User: An antibody Fv covers a helix and the neighboring strands on a GIY-YIG domain-containing protein from the Bacteroidota/Chlorobiota group.

Target: MFYVYIIFSESLNIYYKGFSTNIETRLIYHNSGKSPYTSKANDWELLYYLSHETKREALIEEKRLKKLNRTSIENLISKFNK

Starting design: VH: QVQLQESGPGLVKPSQTLSLTCSFSGFPVSRNAIFFGWIRQPSGKGLEWLAHILRERDKLYNPSLKSRLTISKDTSKNQVSLKITSVTAADTAVYFCAHYNINRLYFDYWGQGTLVTVSS VL: DIQMTQSTSSLSASVGDRVTITCRASQSVGILLNWYQQKPGKAVKLLIYNADKLQSGVPSRFSGSGSGTDYTLTISSLQQEDFATYFCQQTENNPSTFGQGTKLEIK

Predicted structure:
């Protein structure tokens, strides 16, 4: 399975969108400061994910999420939690 | 306040299917999806992780038991369930459900446990 | 499977003592090591996560250390309520595995 996800840092007040084949390990990696884009915080929390059967589907969705504005990201997260 | 409570049959005969239910409440739904696992403890022994479930399609099982285990979740009923087929005396244990924190990979809230005895 | 070994199954100590409980993994688990407290009739309690991070609401007398294969839980000044069984858990590999436990008893 291929995962597309959104994490949030409360301390930075920003959303990060990513892709992984192992979402559980990826979250630890982000919070360990080893990723170039997320190393500025260690309080990342998973707020959204979808699993995909193909890498192609997941990468298309990741690209789409990375183009969404903050309001759209927050609406997406709200629907996921309902 | 977070609450977890296991419910099970108490006594199950060998070769039958063991069914467990965990009722949960008090989780802040708006923060994240609610994820759970099952852990068991034979009398006087250590803890054994059985399975965890994220969303209904996203499940992970202990490989040694995978052929006999089914974990499921019904968020409309606030329940997570575990089935174990073809039970033997080795399945006698206290069974715990616990909330799984995917961000840190731990179990932060546990139920009190329910004893299941496999005996004829 | 990664085997977690707690070499001491039972440990006696007095209130006020400094206590160290050890856990060894059969292969590296990095920082993915948790500590739990179990008392009869009570829900299991998470104490330490990611080897050395203190869970919210856990007294500061508890601390964790280690990386790779060797880990310790330390209680700096033992209190009456700390007599319990303590388990380590690795979450690096499937299946997640626990140590067999260390029972801390009153001397």
């Amino acid at each position: 399975m291929f995962y597309v996800y959104i994490i949030f840092s409360e301390s930075l007040n920003i959303y990060y969108k990513g892709f992984s084949t192992n979402i559980e390990t990826r979250l630890i990696y982000h919070n360990s400061g080893k990723s170039p884009y997320t190393s500025k915080a260690n309080d990342w929390e998973l707020l959204y994910y979808l699993s995909h059967e193909t890498k192609r589907e997941a990468l298309i969705e990741e690209k789409r999420l990375k183009k969404l504005n903050r309001t759209s990201i927050e609406n997406l997260i709200s629907k996921f939690n309902k | 306040q977070v609450q977890l409570q296991e419910s099970g049959p108490g006594l199950v005969k060998p070769s039958q299917t063991l069914s467990l239910t965990c009722s949960f409440s008090g989780f802040p739904v708006s923060r994240n999806a609610i994820f759970f696992g099952w852990i068991r403890q034979p009398s006087g022994k250590g803890l054994e992780w059985l399975a965890h479930i994220l969303r209904e399609r996203d499940k992970l099982y202990n490989p040694s038991l995978k052929s006999r285990l089914t974990i499921s979740k019904d968020t409309s009923k606030n329940q997570v369930s575990l089935k174990i087929t073809s039970v033997t005396a080795a399945d006698t244990a206290v069974y715990f459900c616990a909330h799984y924190n995917i961000n840190r990979l731990y179990f932060d809230y546990w139920g009190q446990g329910t004893l299941v005895t496999v005996s004829s | 499977d990664i085997q977690m070994t707690q070499s001491t199954s039972s440990l006696s100590a007095s209130v006020g003592d400094r206590v160290t409980i050890t856990c060894r993994a059969s292969q590296s688990v990095g920082i993915l090591l948790n500590w739990y407290q179990q008392k009869p009739g009570k829900a299991v309690k998470l104490l330490i996560y990611n080897a050395d991070k203190l869970q919210s609401g856990v007294p500061s007398r508890f601390s964790g250390s280690g990386s790779g294969t060797d880990y310790t839980l330390t209680i700096s000044s033992l209190q009456q309520e700390d007599f319990a069984t303590y388990f380590c858990q690795q979450t690096e590999n499937n299946p997640s595995t626990f140590g067999q436990g260390t029972k801390l008893e009153i001397k």

How does the binder sit on that surface?

Reply: Heavy CDR-H3 lies against target helix residues E24, L27 and I28 and reaches strand residues E45 and L46, while CDR-H2 gathers around target Y49. These structures and all the effects that follow come from models, with no experimental test. Binder residues are marked heavy or light, and unmarked residues belong to the target. Numbering is sequential along each chain.

User: What happens with heavy I102F and light L32Q together?

Reply: Heavy I102 rests against E24, L27 and L46, and light L32 against I28. Predicted binding is essentially unchanged, so the start remains the working design. The phenylalanine trades L27 for I23, and the glutamine still meets I28. Both sites seem to tolerate a replacement that preserves packing.

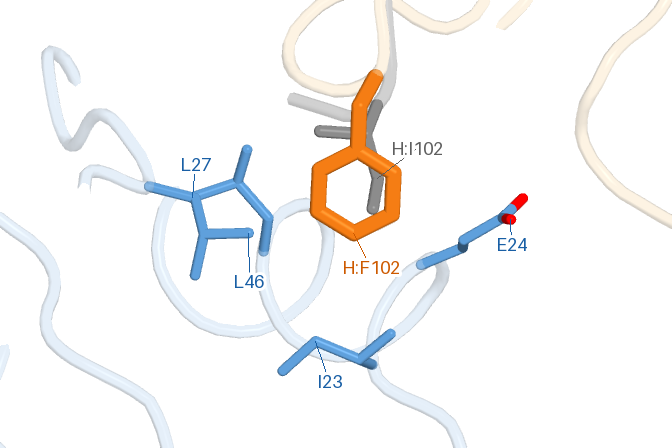
Heavy I102F beside target I23, E24, L27 and L46, with the old side chain gray, the new one orange and target residues blue. Here and below, any dashes link polar atoms that lie close in one sampled model; some don't hold up in repeat predictions, and the text doesn't count them.

User: And heavy R55L with heavy D58G?

Reply: Both original residues hydrogen-bond to Y49 and lie against it, and heavy R55 also contacts F80. This mutant is predicted to bind more weakly and is set aside. It has no reliable modelled pose. A looser hold on Y49 is plausible, but this pair alone cannot show which mutation is responsible.

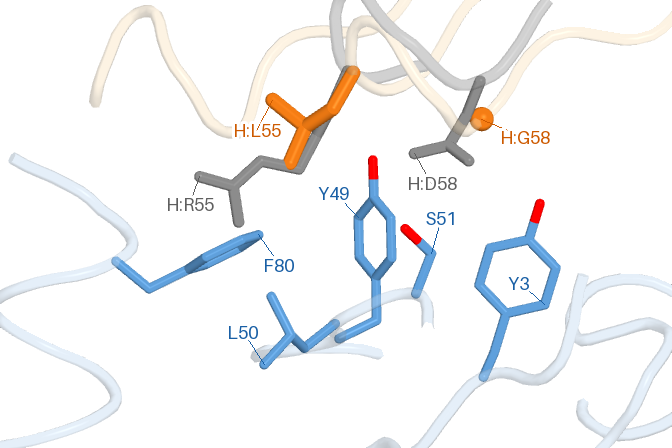
Heavy R55L and D58G with target Y3, Y49, L50, S51 and F80.

User: What does heavy S30L do?

Reply: This CDR-H1 serine only grazes N81. Predicted affinity stays about level, and the mutation is not kept. Leucine brushes L47, I77 and N81, and the heavy V29 backbone gains a hydrogen bond to N81, apparently too little to matter.

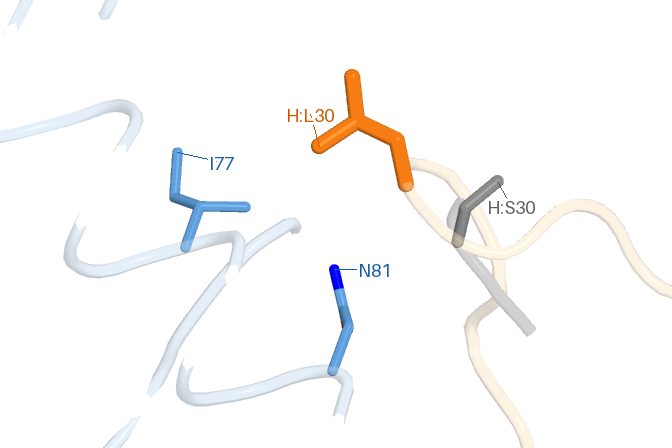
Heavy S30L near target I77 and N81.

User: How about heavy N103V?

Reply: In CDR-H3, heavy N103 leans on E45 and hydrogen-bonds to the L46 backbone. The calculation disfavors the mutation and yields no dependable pose. Valine's side chain cannot form hydrogen bonds, so it probably leaves that part of the strand without a partner.

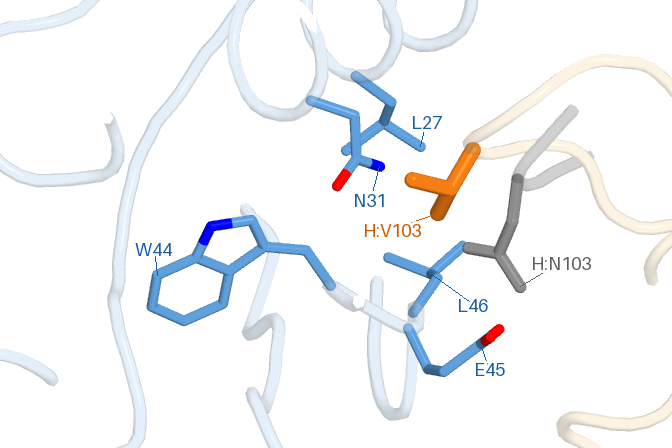
Heavy N103V among target L27, N31, W44, E45 and L46.

User: What about heavy S30R?

Reply: Again the serine starts with only a glancing contact to N81. Predicted binding is improved, and this mutant becomes the working design. The arginine finds no lasting partner, but heavy N32 gains a hydrogen bond to the I77 backbone and heavy L54 settles against Y49. The benefit may be indirect, since the arginine's own contacts do not explain it.

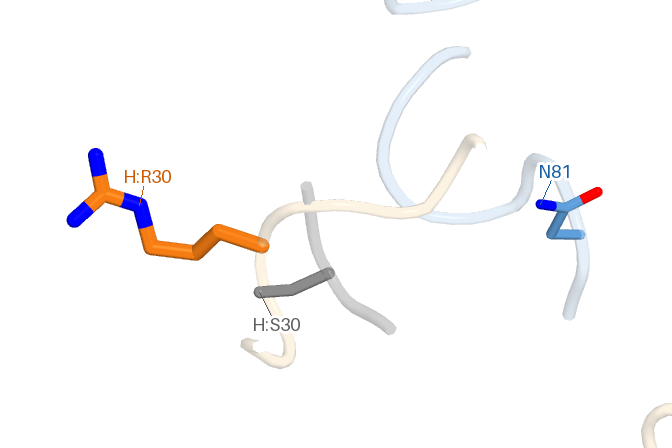
Heavy S30R near target N81.

User: Suppose heavy R31S is combined with heavy I102A.

Reply: Heavy R31 forms a salt bridge with E45, and heavy I102 fits against E24, L27 and L46. Predicted affinity is far lower, with no trustworthy pose. Removing a charge pair and shrinking a hydrophobic side chain could both hurt, and their shares cannot be separated.

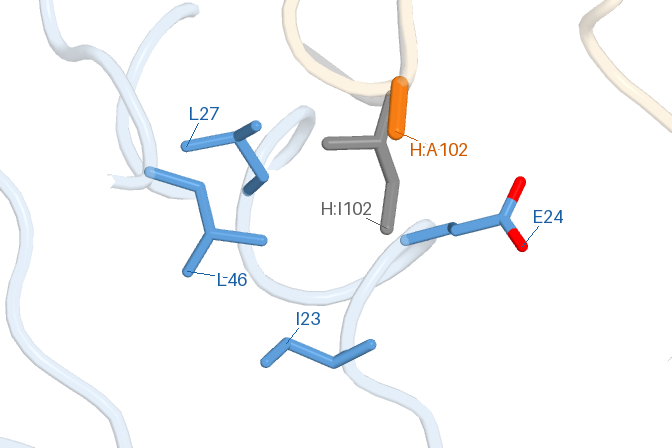
Heavy I102A with target I23, E24, L27 and L46.

User: What comes of heavy Y100P plus light L32F?

Reply: Both positions face the target helix, where heavy Y100 hydrogen-bonds to E24 and light L32 touches I28. The pair is expected to reduce affinity greatly, and the binder cannot be placed with confidence. Proline lacks the hydroxyl and may distort CDR-H3, while phenylalanine might crowd I28.

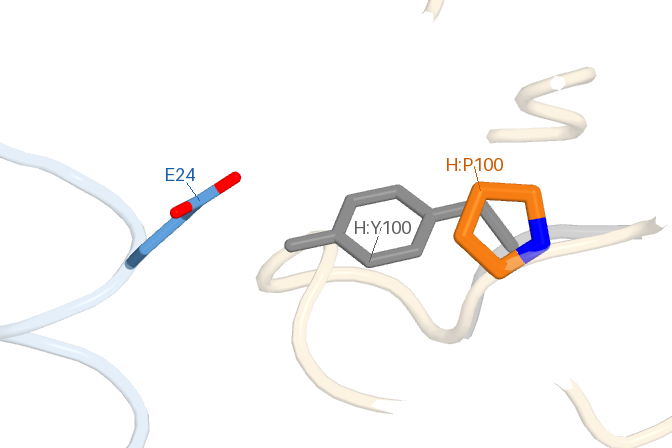
Heavy Y100P near target E24, with the mutant laid onto the earlier design's pose.

User: How does heavy D58E fare?

Reply: This CDR-H2 aspartate sits against Y49 and hydrogen-bonds to it. Predicted binding is reduced. Glutamate keeps both interactions and reaches Y3, but hydrogen bonds from heavy N32 to the I77 backbone and heavy R57 to the S51 backbone disappear. The extra methylene may nudge the loops out of position.

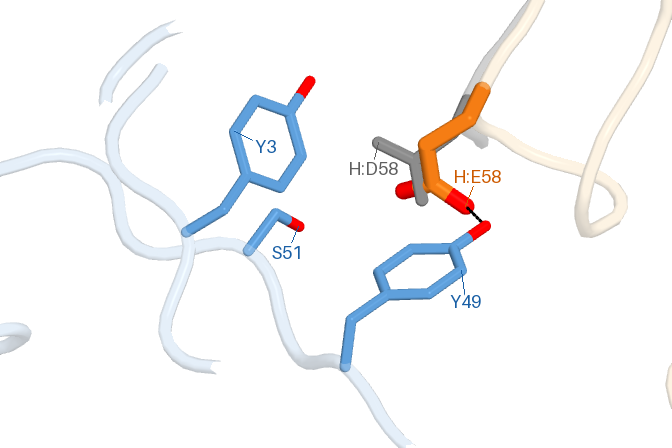
Heavy D58E beside target Y3, Y49 and S51.

User: And heavy R55F?

Reply: Heavy R55 lies across Y49 and F80, hydrogen-bonding to Y49 through both its backbone and its side chain. The mutant is strongly disfavored by the calculation. No reliable pose emerges, but a broad, rigid ring may not fit where a flexible chain does.

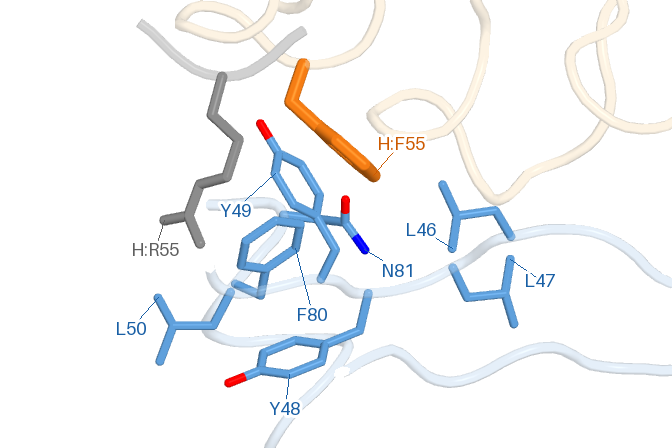
Heavy R55F with target L46 through L50, F80 and N81.

User: What is the effect of heavy F35S?

Reply: This CDR-H1 ring presses on L46 and Y49. The mutant is predicted to bind more weakly. Serine scarcely reaches Y49, and among several shifts nearby, heavy D58 loses its hydrogen bond to Y49. The ring probably both covers the hydrophobic strand surface and supports its neighbors.

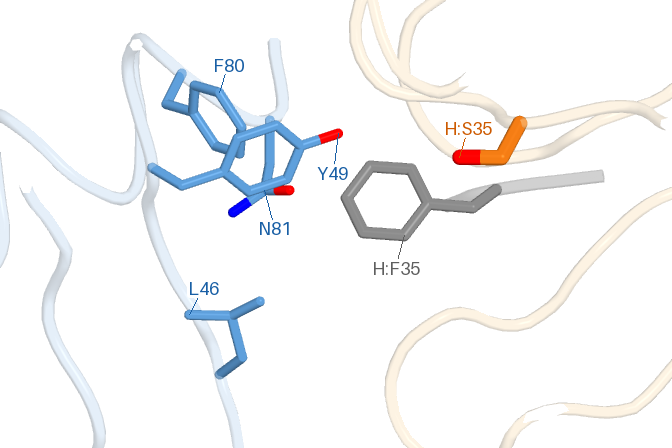
Heavy F35S with target L46, Y49, F80 and N81.

User: What does heavy R57H change?

Reply: In the working design, heavy R57 of CDR-H2 hydrogen-bonds to the backbone and side chain of S51. Predicted affinity is lower, so arginine stays. Histidine makes no persistent contact, probably because it is too short, and a new bond from heavy T75 to the K82 backbone apparently does not compensate.

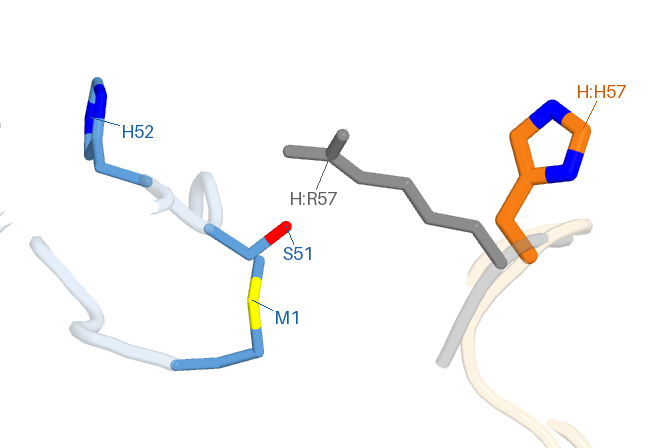
Heavy R57H near target M1, S51 and H52.

User: What about heavy R55L by itself?

Reply: The arginine contacts Y49 and F80, with backbone and side-chain hydrogen bonds to Y49. The mutation is expected to enhance affinity and joins heavy S30R in the working design. Leucine keeps the backbone bond and the packing, while heavy R30 now meets L47 and heavy N32 releases I77. A compact aliphatic group seems to suit these aromatic partners. That points to heavy D58G as the likely liability in the earlier pair, although the background differs.

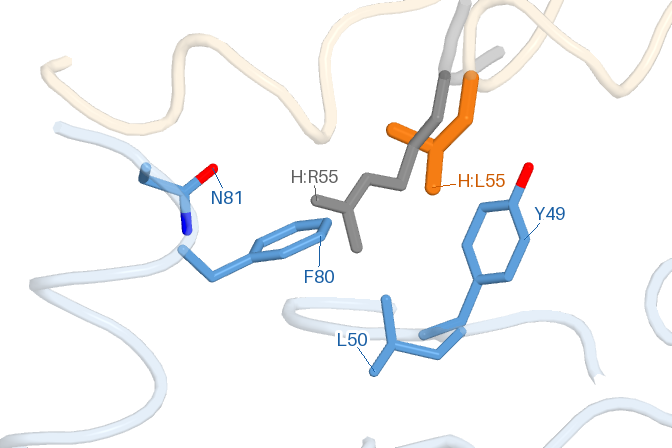
Heavy R55L beside target Y49, L50, F80 and N81.

User: How do heavy V29N and heavy N32L do together?

Reply: In CDR-H1, heavy V29 skims N81, while heavy N32 rests on F80 and hydrogen-bonds to its backbone and to N81. Predicted binding is sharply reduced. The new leucine contacts L47 instead, the new asparagine has no stable partner, and heavy R30 loses L47. Giving up the polar hold on F80 and N81 is a likely cause, though neither mutation is isolated.

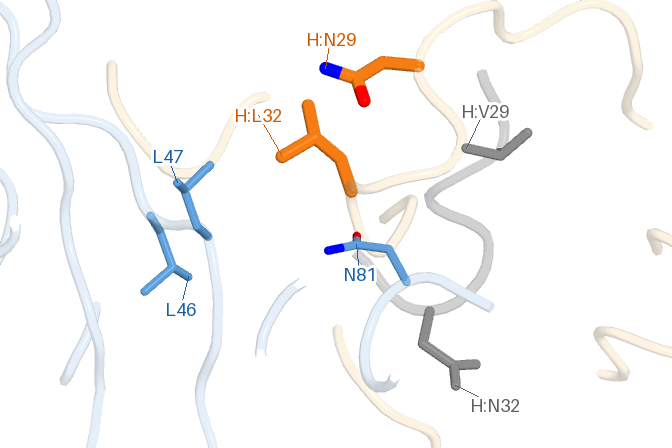
Heavy N32L and V29N near target L46, L47 and N81, with the old binder laid onto the new pose.

User: And heavy A33L with heavy L60F?

Reply: Heavy A33 in CDR-H1 touches L47 and bonds to N81 through its backbone, while heavy L60 in CDR-H2 has no consistent contact. This mutant is predicted to bind more tightly, and both mutations enter the working design. Heavy L33 spans L46, L47 and F80, although the N81 bond goes and heavy F35 loses L46. Heavy F60 just brushes Y3. Fuller coverage of the hydrophobic patch is a plausible reason, but the gain can only be assigned to the pair.

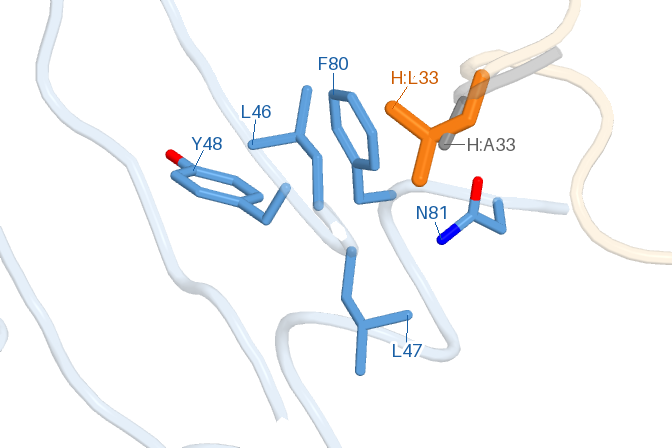
Heavy A33L among target L46, L47, Y48, F80 and N81.

User: What follows from heavy H52P plus heavy R57K?

Reply: Heavy H52 hydrogen-bonds to E24, and heavy R57 to S51. Predicted affinity is much lower. Proline makes no steady contact, lysine moves to M1, and heavy L55 loses both F80 and its backbone bond to Y49. The rearrangement suggests that CDR-H2 slips, perhaps because proline restricts its backbone, though lysine may contribute.

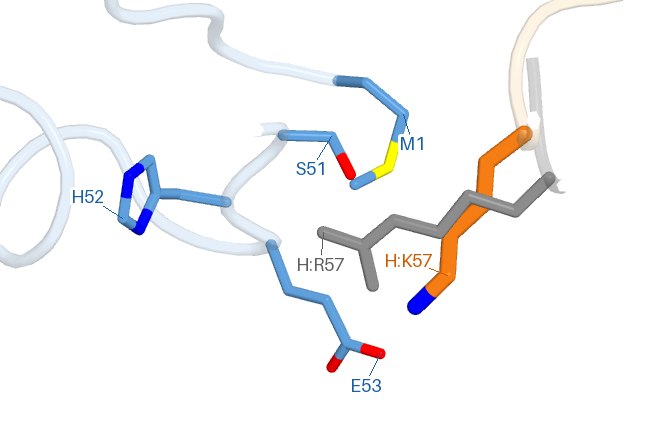
Heavy R57K near target M1, S51, H52 and E53.

User: How about heavy L55Q with heavy Y106A?

Reply: Heavy L55 nestles against Y49 and F80, with a backbone bond to Y49, whereas heavy Y106 has no regular target contact. The calculation disfavors this pair. Glutamine keeps those interactions and adds a bond to the Y49 backbone, but heavy R104 loses its contact with N31 and its bond to the N42 backbone. The tyrosine may brace CDR-H3, or glutamine may suit the aromatic patch less well than leucine.

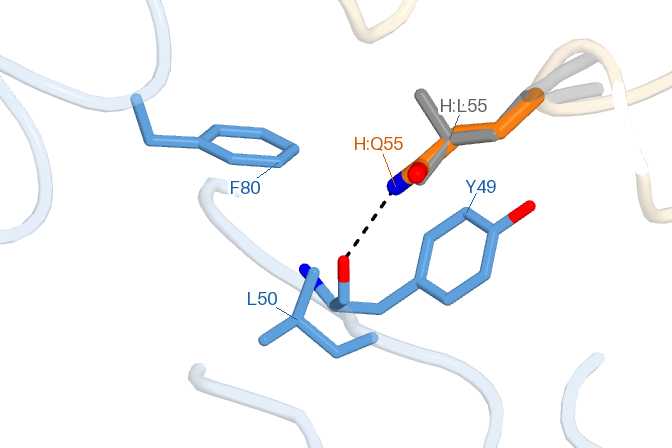
Heavy L55Q beside target Y49, L50 and F80.

User: What does heavy R57H do in the present working design?

Reply: Here the arginine hydrogen-bonds to the S51 side chain but not its backbone. Predicted binding is about the same, and the mutation is not adopted. Histidine again finds no lasting partner. The arginine seems to contribute less in this background, which would explain why replacing it costs less than before.

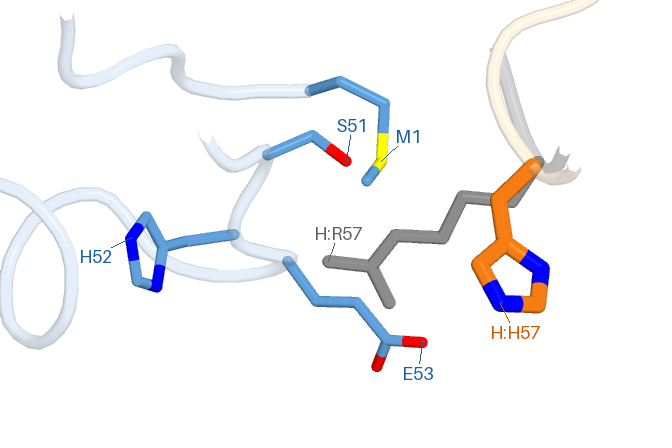
Heavy R57H with target M1, S51, H52 and E53.

User: And heavy V29Y with heavy L33Y?

Reply: Heavy V29 lightly touches N81, and heavy L33 covers L46, L47 and F80. The pair is expected to reduce affinity and is not kept. Heavy Y33 retains L46 and F80 and bonds to the L46 backbone, but both it and heavy R30 lose L47. Heavy Y29 makes no stable contact. Uncovering L47 may outweigh the new bond, though either mutation could be responsible.

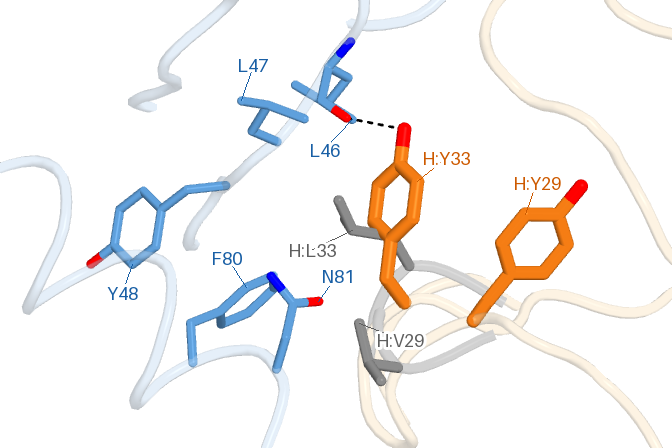
Heavy L33Y and V29Y near target L46, L47, Y48, F80 and N81.

User: Which design comes out best overall?

Reply: It is the working design carrying heavy S30R, A33L, R55L and L60F. Its predicted affinity is far higher than that of the start, and its interface is modelled with confidence.

Its sequence is: VH: QVQLQESGPGLVKPSQTLSLTCSFSGFPVRRNLIFFGWIRQPSGKGLEWLAHILLERDKFYNPSLKSRLTISKDTSKNQVSLKITSVTAADTAVYFCAHYNINRLYFDYWGQGTLVTVSS VL: DIQMTQSTSSLSASVGDRVTITCRASQSVGILLNWYQQKPGKAVKLLIYNADKLQSGVPSRFSGSGSGTDYTLTISSLQQEDFATYFCQQTENNPSTFGQGTKLEIK

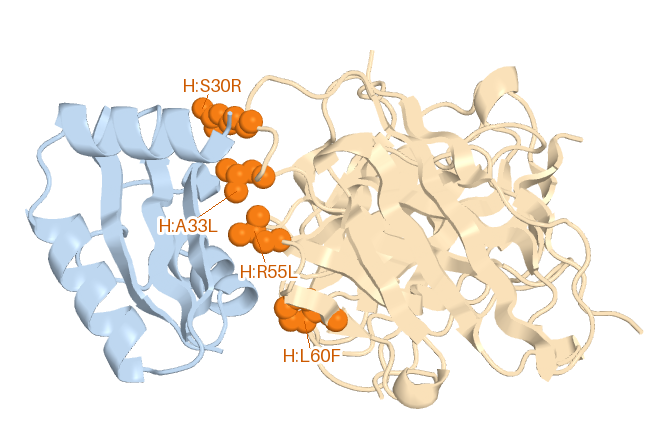
The whole final complex, with the target pale blue, the binder pale orange and side chains that differ from the start as orange spheres.

User: So what does this target want from a binder?

Reply: The predictions favor hydrophobic cover over L46, L47, Y49 and F80, supplied by leucines at heavy 33 and 55 and phenylalanine at heavy 35. Along the helix, they favor a sizable nonpolar residue at heavy 102, with heavy L105 and light L32 against I28. Around that core they prefer polar groups of suitable reach: heavy H52 and heavy Y100 for E24, heavy D58 for Y49 and S51, and asparagines at heavy 32 and 103 for the F80 and L46 backbones. Arginine is favored at heavy 30, while its value at heavy 57 depends on the background.

The calculation disfavors phenylalanine at heavy 55, serine at heavy 35, valine at heavy 103 and a longer acid at heavy 58. With less certainty, because the evidence comes from paired mutations, it also argues against prolines facing E24, a small residue at heavy 102, and trading hydrophobic packing for an extra hydrogen bond.